What a Binder Meets Around L41 of Cas2

L41 is the residue to watch on this target: a leucine at the start of a helix, exposed enough for a binder to gather around. The target is Cas2 from Caminibacter mediatlanticus, a member of a protein family best known for helping CRISPR systems store fragments of invading DNA. Around L41 lie N40, L44, N45 and the lysines K48 and K49, with M1, M2, K3, W4, P65, V66 and N67 close by. It is a greasy patch with polar edges and positive charge.

Target sequence: MMKWLVCFDISDNKKRNKVVEYLEEFGVRVQKSVFEIELNLNNLNKLKKRLNKTIEKYDSIRFYPVNANQIDKIIILGVKIAPFELSGIKFL

The binder is a small helical protein of 91 residues, and it meets this patch mainly with helices 2 and 3.

Starting binder sequence: SSAIKRAFEAQFGGEVPDEFVEFFQVAERAYREGDEELMELVSETFAAYYGEEMAKLIARKLGIDPEKYSTPEELARAVLLRLVEKFAPNQ

Predicted complex (target, then binder):
């Protein structure tokens, strides 16, 4: 499945919480406004539609692809959470 | 994994991730069913996921001249259709 780093900047608390809820279905919150997600094409399309309906004029959400050959190159300082470690198991 | 994954690894000379196979499978279905909306979606997503430089590299390994395509989505569509042509099972 595709892996994405998702970063968001959302002003309204209720809308931000809804975005967090949607992203939690596919991945793990690794920083306050950053998720690591794993999903197929169909779910990516559905997620993008939900997020687009939720955000407002000056909000932003960015999806950065994380291809398989890049995962071992991620550098983490401070609290260490292995990249994309939980993406595939919590969806039972 | 699948026979398709092994065929891709032979074609590209290295390990091929599972999501690359997924792009092919979705494109094959879209082509077989004449689903232009799905073809646009998979082409757009492929272009975003790999980016321009990786898409051009993939294209060249398939014998596609990337300079003949004016948008990343058009190049991705050409790549995906070439994969379907070369690797999809016949009826």
């Amino acid at each position: 499945m595709m892996k994405w780093l998702v970063c968001f900047d959302i002003s309204d608390n209720k809308k931000r919480n809804k975005v967090v809820e949607y992203l939690e279905e596919f991945g793990v919150r690794v920083q306050k406004s950053v998720f690591e997600i794993e999903l197929n094409l169909n779910n990516l399309n559905k997620l993008k539609k939900r997020l687009n309906k939720t955000i407002e004029k000056y909000d932003s959400i960015r999806f950065y692809p994380v291809n398989a050959n890049q995962i071992d190159k991620i550098i983490i300082l401070g609290v260490k959470i292995a990249p994309f470690e939980l993406s595939g198991i919590k969806f039972l | 994994s699948s026979a398709i994954k092994r065929a891709f690894e032979a074609q590209f000379g290295g390990e091929v991730p599972d999501e690359f196979v997924e792009f092919f499978q979705v494109a094959e279905r879209a082509y077989r069913e004449g689903d232009e909306e799905l073809m646009e979606l998979v082409s757009e997503t492929f272009a975003a996921y790999y980016g321009e430089e990786m898409a051009k590299l993939i294209a060249r390994k398939l014998g596609i001249d990337p300079e003949k395509y004016s948008t990343p989505e058009e190049l991705a569509r050409a790549v995906l259709l070439r994969l379907v042509e070369k690797f999809a099972p016949n009826q």

No binding measurements stand behind this story; the structures and the outcomes alike are computed predictions. Each step below was made on the current lead, which at first is the starting design.

1. E19R vs. the current lead: weaker, by prediction. Binder E19 sits on helix 2, where it lay against the target's M1 and M2. The variant gave no pose worth trusting, so its new contacts are unknown. Arginine swaps a negative charge for a positive one, and with the target's K3 nearby, repulsion may have contributed. The lead stayed as it was.

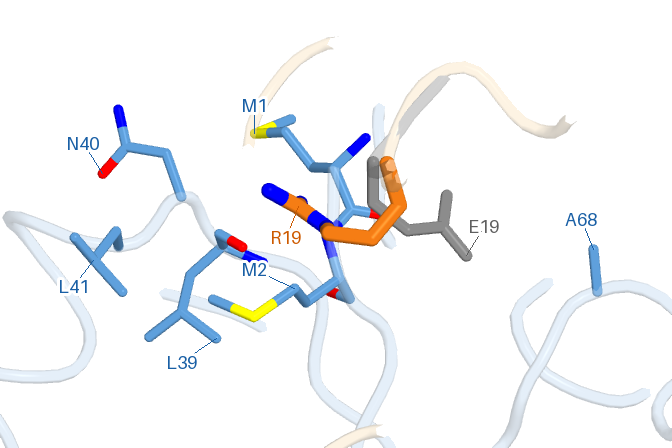
E19R modelled on the earlier design's pose, with the old side chain in gray, the new one in orange and target residues, including M1, M2 and L41, in blue. Here and below, any dashes link polar atoms that lie close in one sampled model; a bond that most other predictions lack is treated as absent in the text.

2. Let's talk about Y50L. It was predicted to hurt binding to the target. Binder Y50, on helix 3, rested against the target's N67 in a loop. Leucine is smaller and has neither the ring nor the hydroxyl, so it probably suits a polar asparagine less well. The model could not place the variant reliably, and the lead was kept.

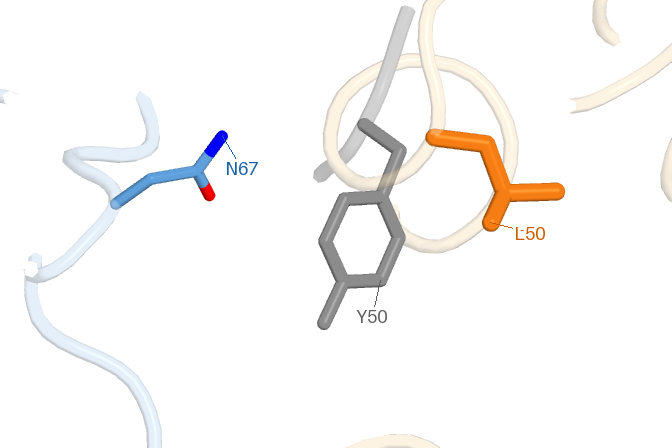
Y50L beside N67 of the target.

3. Once the T45I variant was adopted, the binder was expected to hold the target more loosely. T45 is on helix 3 and touched the target's M2 and L41. Both are greasy, so a greasier side chain might have seemed welcome, and the old contacts don't explain the loss. Isoleucine's extra bulk may have fitted poorly, but without a dependable pose that is only a possibility. The lead did not change.

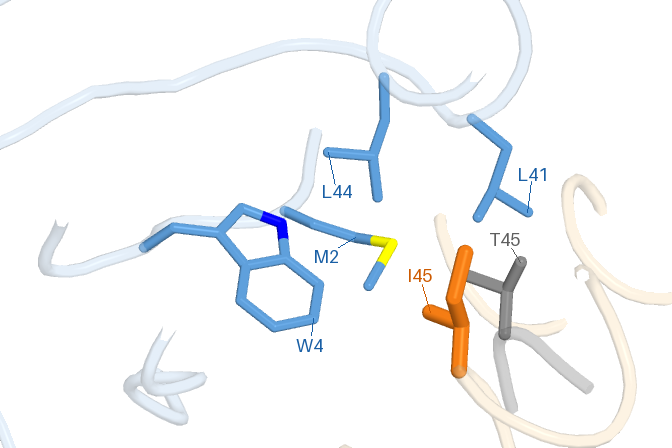
T45I near M2, W4, L41 and L44 of the target.

4. E22K — predicted call: worse. On helix 2, E22 lay against the target's N40, and its side chain hydrogen-bonded to the backbone of the target's L41. Lysine reverses the charge, and it probably could not replace the carboxylate in that bond. No firm pose emerged to show where it went instead. The lead stood.

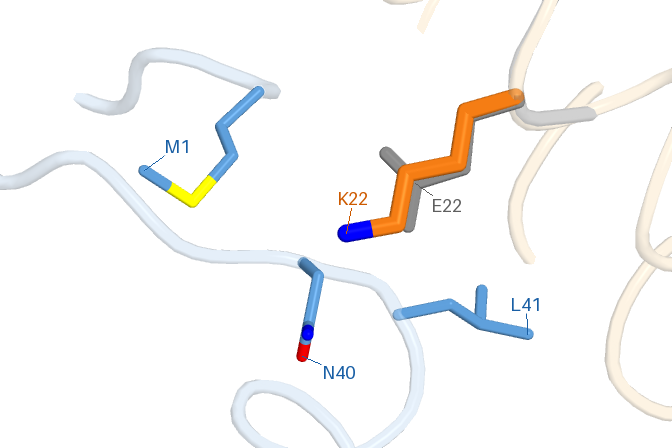
E22K modelled on the earlier design's pose, near M1, N40 and L41 of the target.

5. My guess is that E22A weakens binding, and the prediction agreed. This was the same helix 2 position, with its N40 contact and its hydrogen bond to the backbone of the target's L41. Alanine brings no unfavorable charge, but its side chain cannot hydrogen-bond at all, which likely accounts for some of the loss. The pose was again too uncertain to read, and the lead remained in place.

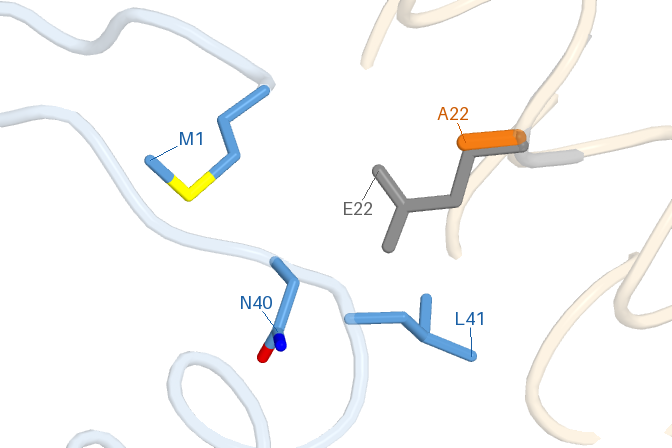
E22A modelled on the earlier design's pose, near M1, N40 and L41 of the target.

6. With T45V + A48G + Y49D, binding was predicted to weaken. All three positions are on helix 3. T45 touched the target's M2 and L41, and A48 only grazed W4 and P65. Y49 did much more: it covered M2, W4, P65 and N67 and hydrogen-bonded to the backbone of K3 and V66. Aspartate has no ring to cover that surface, a plausible cause, but the mutations came together and the pose was unclear, so none can be singled out. The lead was unchanged.

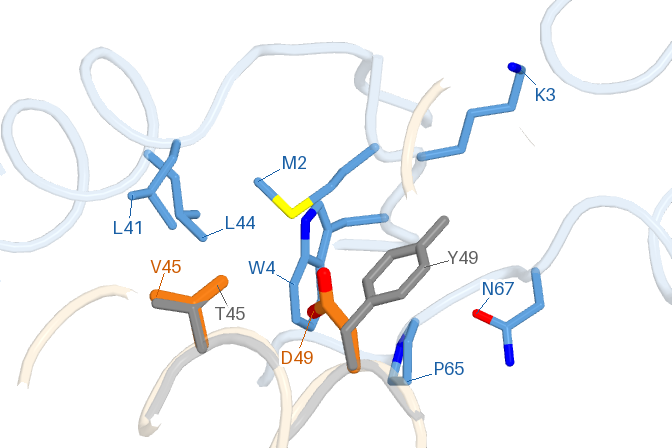
Y49D and T45V modelled on the earlier design's pose, near M2, W4, L41 and P65 of the target.

7. P17F + E19K + E22M vs. the current lead: weaker, as computed. P17, in a loop, had rested on the target's A68, while E19 and E22 on helix 2 had touched M1 and M2, and N40 and L41. Methionine's side chain could not be expected to keep E22's hydrogen bond to the backbone of L41, and two negative charges were gone. How the blame divides among the three can't be told, and no solid pose helps. The lead carried on.

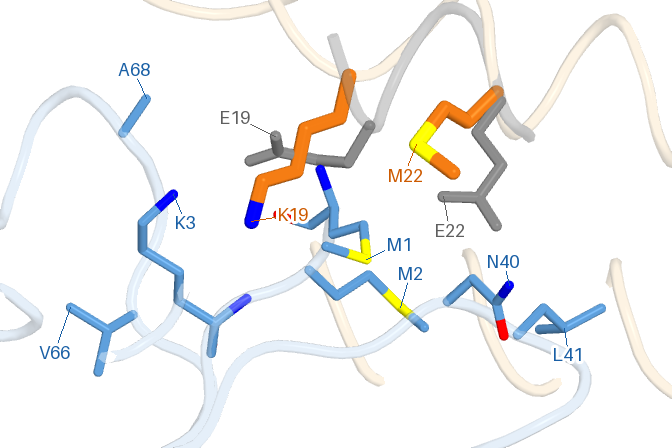
E19K and E22M modelled on the earlier design's pose, near M1, M2, N40 and L41 of the target.

8. Let's talk about L38M + S70A + L83M. Together they were predicted to help binding to the target. L38, on helix 3, had no steady contact with the target, and methionine there only brushed L41 and N42. Positions 70, in a loop, and 83, on helix 5, had no steady contact before or after. The contacts therefore don't explain the gain, and no single mutation can claim it. All three were carried forward in a new lead.

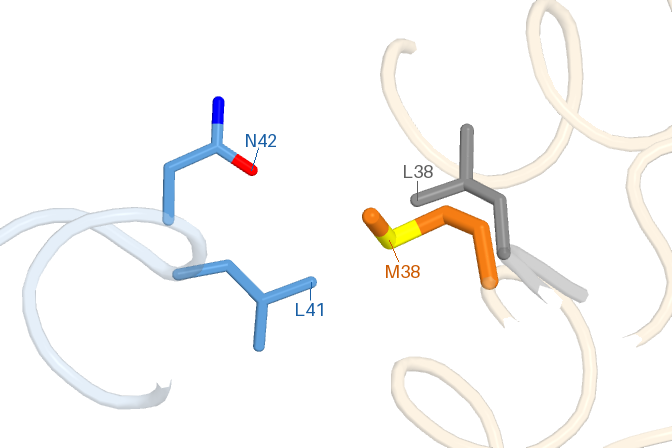
L38M near L41 and N42 of the target.

9. Once the L41F variant was adopted, the binder was predicted to hold the target more tightly. This is the binder's own L41, on helix 3, which had lain against the target's L41 and N45. Phenylalanine kept both and added the target's L44, perhaps because its larger, aromatic side chain covers more of the greasy patch. Elsewhere, binder E22 and F23 now touched the target's L41, and binder E37 formed a salt bridge with K49. In exchange, E19 lost M1, V42 lost L41, and Y49 lost its hydrogen bond to the backbone of K3. L41F joined the lead.

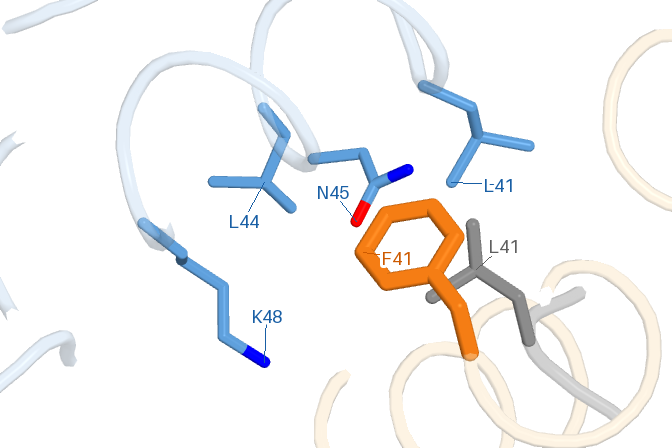
L41F near L41, L44, N45 and K48 of the target.

10. E22D — predicted call: better. E22 on helix 2 was at this point touching the target's N40 and L41 and hydrogen-bonding to the backbone of L41. Aspartate carries the same charge on a shorter side chain. It gave up N40 but kept both the contact and the hydrogen bond with L41. The shorter reach may simply fit better here, though the contacts alone don't prove it. E22D became part of the new lead.

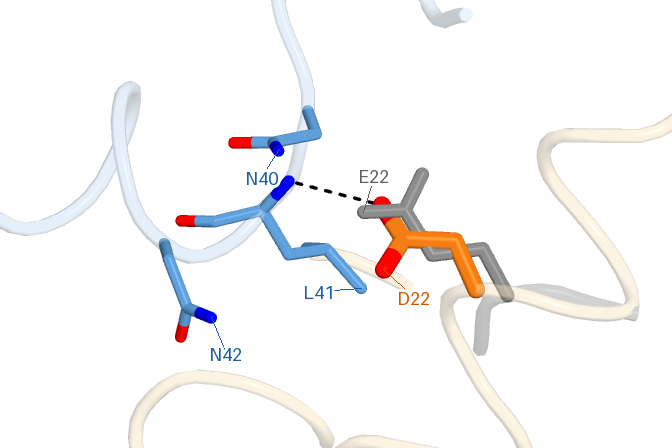
E22D near N40, L41 and N42 of the target.

11. My guess is that E44D leaves binding unchanged, and the prediction was indeed about level. Binder E44, on helix 3, had only skimmed the target's K48, and the shorter aspartate lost even that. Meanwhile, Y49 gained a hydrogen bond to the backbone of V66. So faint a contact probably had little to give up. The mutation was not carried forward.

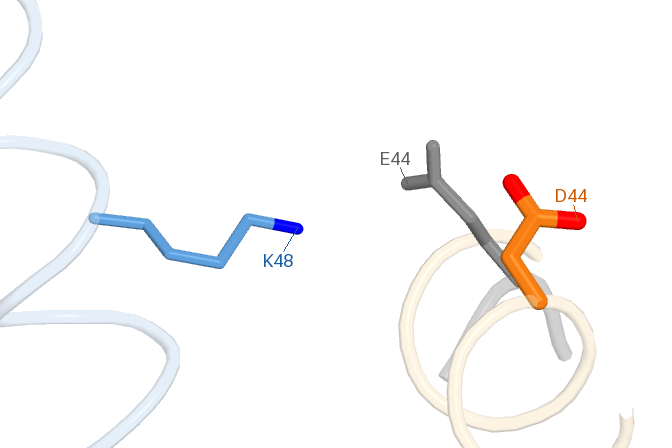
E44D near K48 of the target.

12. With A48F, binding was predicted to weaken. A48, on helix 3, lightly grazed the target's P65, and phenylalanine did no more than that. A large aromatic side chain was added without any firmer contact in return, so its bulk was probably a burden at this spot. The lead kept its alanine.

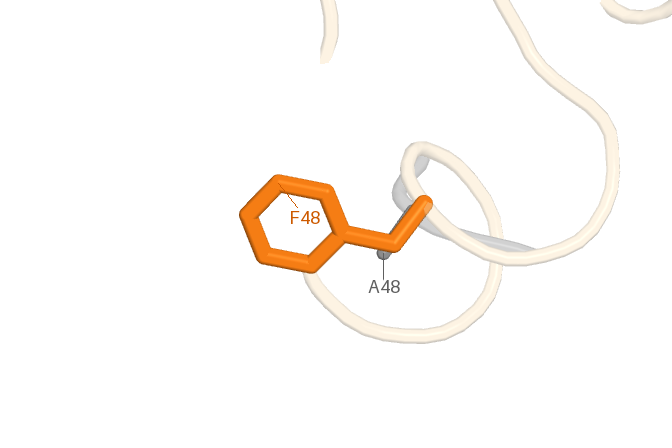
A48F on helix 3 of the binder, with no target residue close enough to be drawn.

13. F41K vs. the current lead: far weaker, by prediction. F41 on helix 3 was covering the target's L41, L44 and N45. Lysine puts a positive charge among greasy leucines, with the target's K48 and K49 close by, so both lost greasy cover and repulsion are likely causes. No believable pose came out, and the lead stayed put.

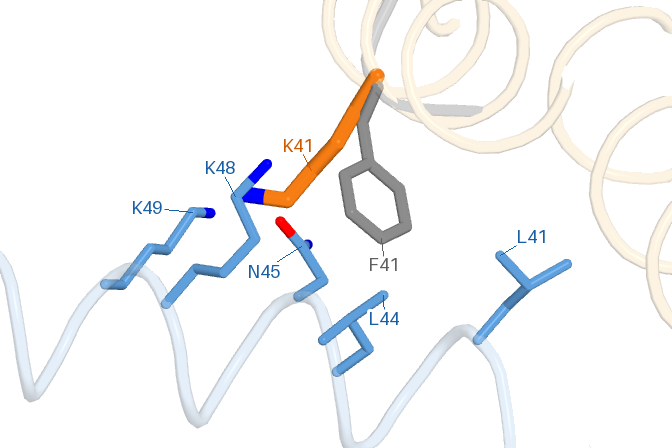
F41K modelled on the earlier design's pose, near L41, L44, K48 and K49 of the target.

14. Let's talk about E19N + D22L + Y49W. Together they were predicted to hurt binding to the target badly. In the lead, E19 touched M2, D22 hydrogen-bonded to the backbone of L41, and Y49 covered M2, W4 and P65 while hydrogen-bonding to the backbone of K3. The variant settled in a different pose: W49 lay against the target's M1, F26, E38 and L39, L22 against E25, and N19 merely grazed E25, F26 and S87. Leucine cannot make D22's hydrogen bond, which may matter, but the three effects can't be separated. The lead held.

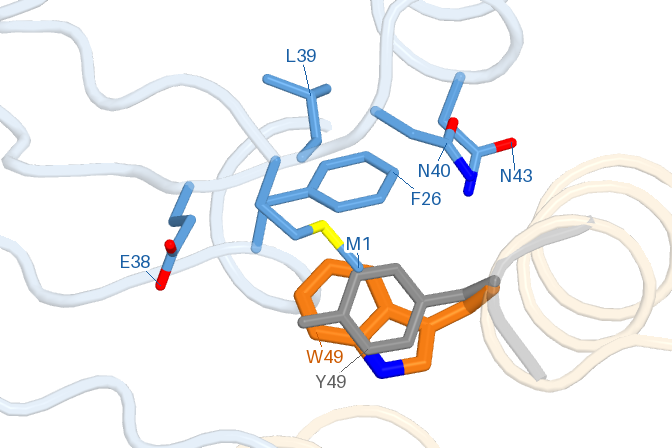
Y49W in its new pose with the old binder laid over it, near M1, F26, E38 and L39 of the target.

15. Once the F23L + F41A + A48V variant was adopted, the binder was predicted to hold the target far more loosely. F23, on helix 2, had touched the target's M2 and L41; F41 had covered L41, L44 and N45; A48 had grazed P65. Two aromatic rings were lost at once, and the small alanine would cover little of the leucine patch. That is a likely reason, though the shares are unknown and the pose was unreliable. The lead was retained.

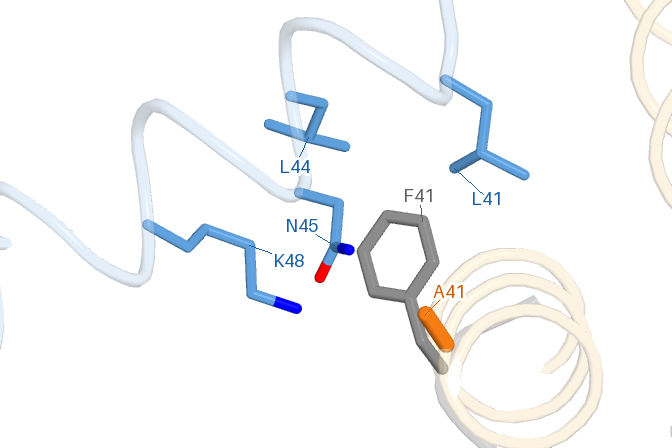
F41A near L41, L44, N45 and K48 of the target.

16. F41Y — predicted call: no real difference. Tyrosine kept the ring against the target's L41 and N45 and hydrogen-bonded to the backbone of both, but lost the contact with L44. The new polar bonds may roughly have paid for the lost greasy contact. The mutation was not carried forward.

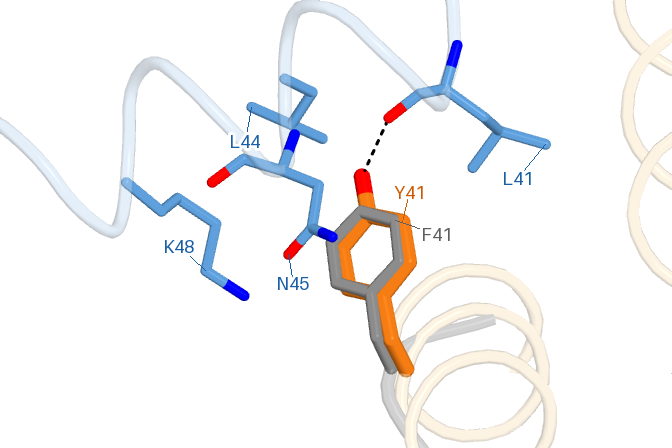
F41Y near L41, L44, N45 and K48 of the target.

The overall best was therefore the design from step 10, carrying L38M + S70A + L83M + L41F + E22D. It was predicted to bind far more strongly than the starting design, with a confidently modelled interface.

Final binder sequence: SSAIKRAFEAQFGGEVPDEFVDFFQVAERAYREGDEEMMEFVSETFAAYYGEEMAKLIARKLGIDPEKYATPEELARAVLLRMVEKFAPNQ

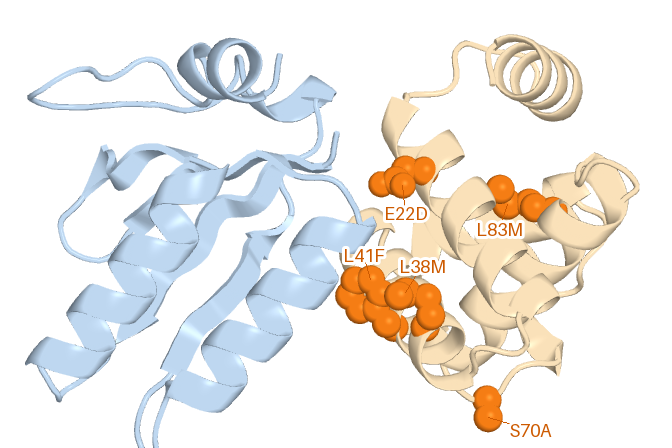
The whole complex, with the target in pale blue, the binder in pale orange and the side chains that differ from the start as orange spheres.

What does this target want from a binder? The predictions favor an aromatic side chain at binder position 41, set against the target's L41 and its neighbors. Phenylalanine was predicted to beat leucine, tyrosine matched it, and lysine fell far behind; alanine also did, though in company. Position 22 favors a short acidic side chain that can hydrogen-bond to the backbone of the target's L41. Aspartate was preferred to glutamate, while lysine and alanine each lost alone, and methionine and leucine lost within combinations.

Around these two, the advice is mostly to leave good contacts alone. Glutamate at 19 was favored over arginine, tyrosine at 50 over leucine, and threonine at 45 over isoleucine. Position 48 is best kept small, since phenylalanine there lost without gaining contact. Tyrosine at 49 and phenylalanine at 23 look valuable from their contacts, but they were changed only alongside other residues, so the case for them is weaker. V26, against the target's L41, and E37, paired with K49, were never tested.

Above all, the predictions warn against placing positive charge beside this lysine-bearing surface, and against giving up the hydrogen bond at position 22. The gain from L38M + S70A + L83M remains unexplained, a reminder that contacts don't tell the whole story.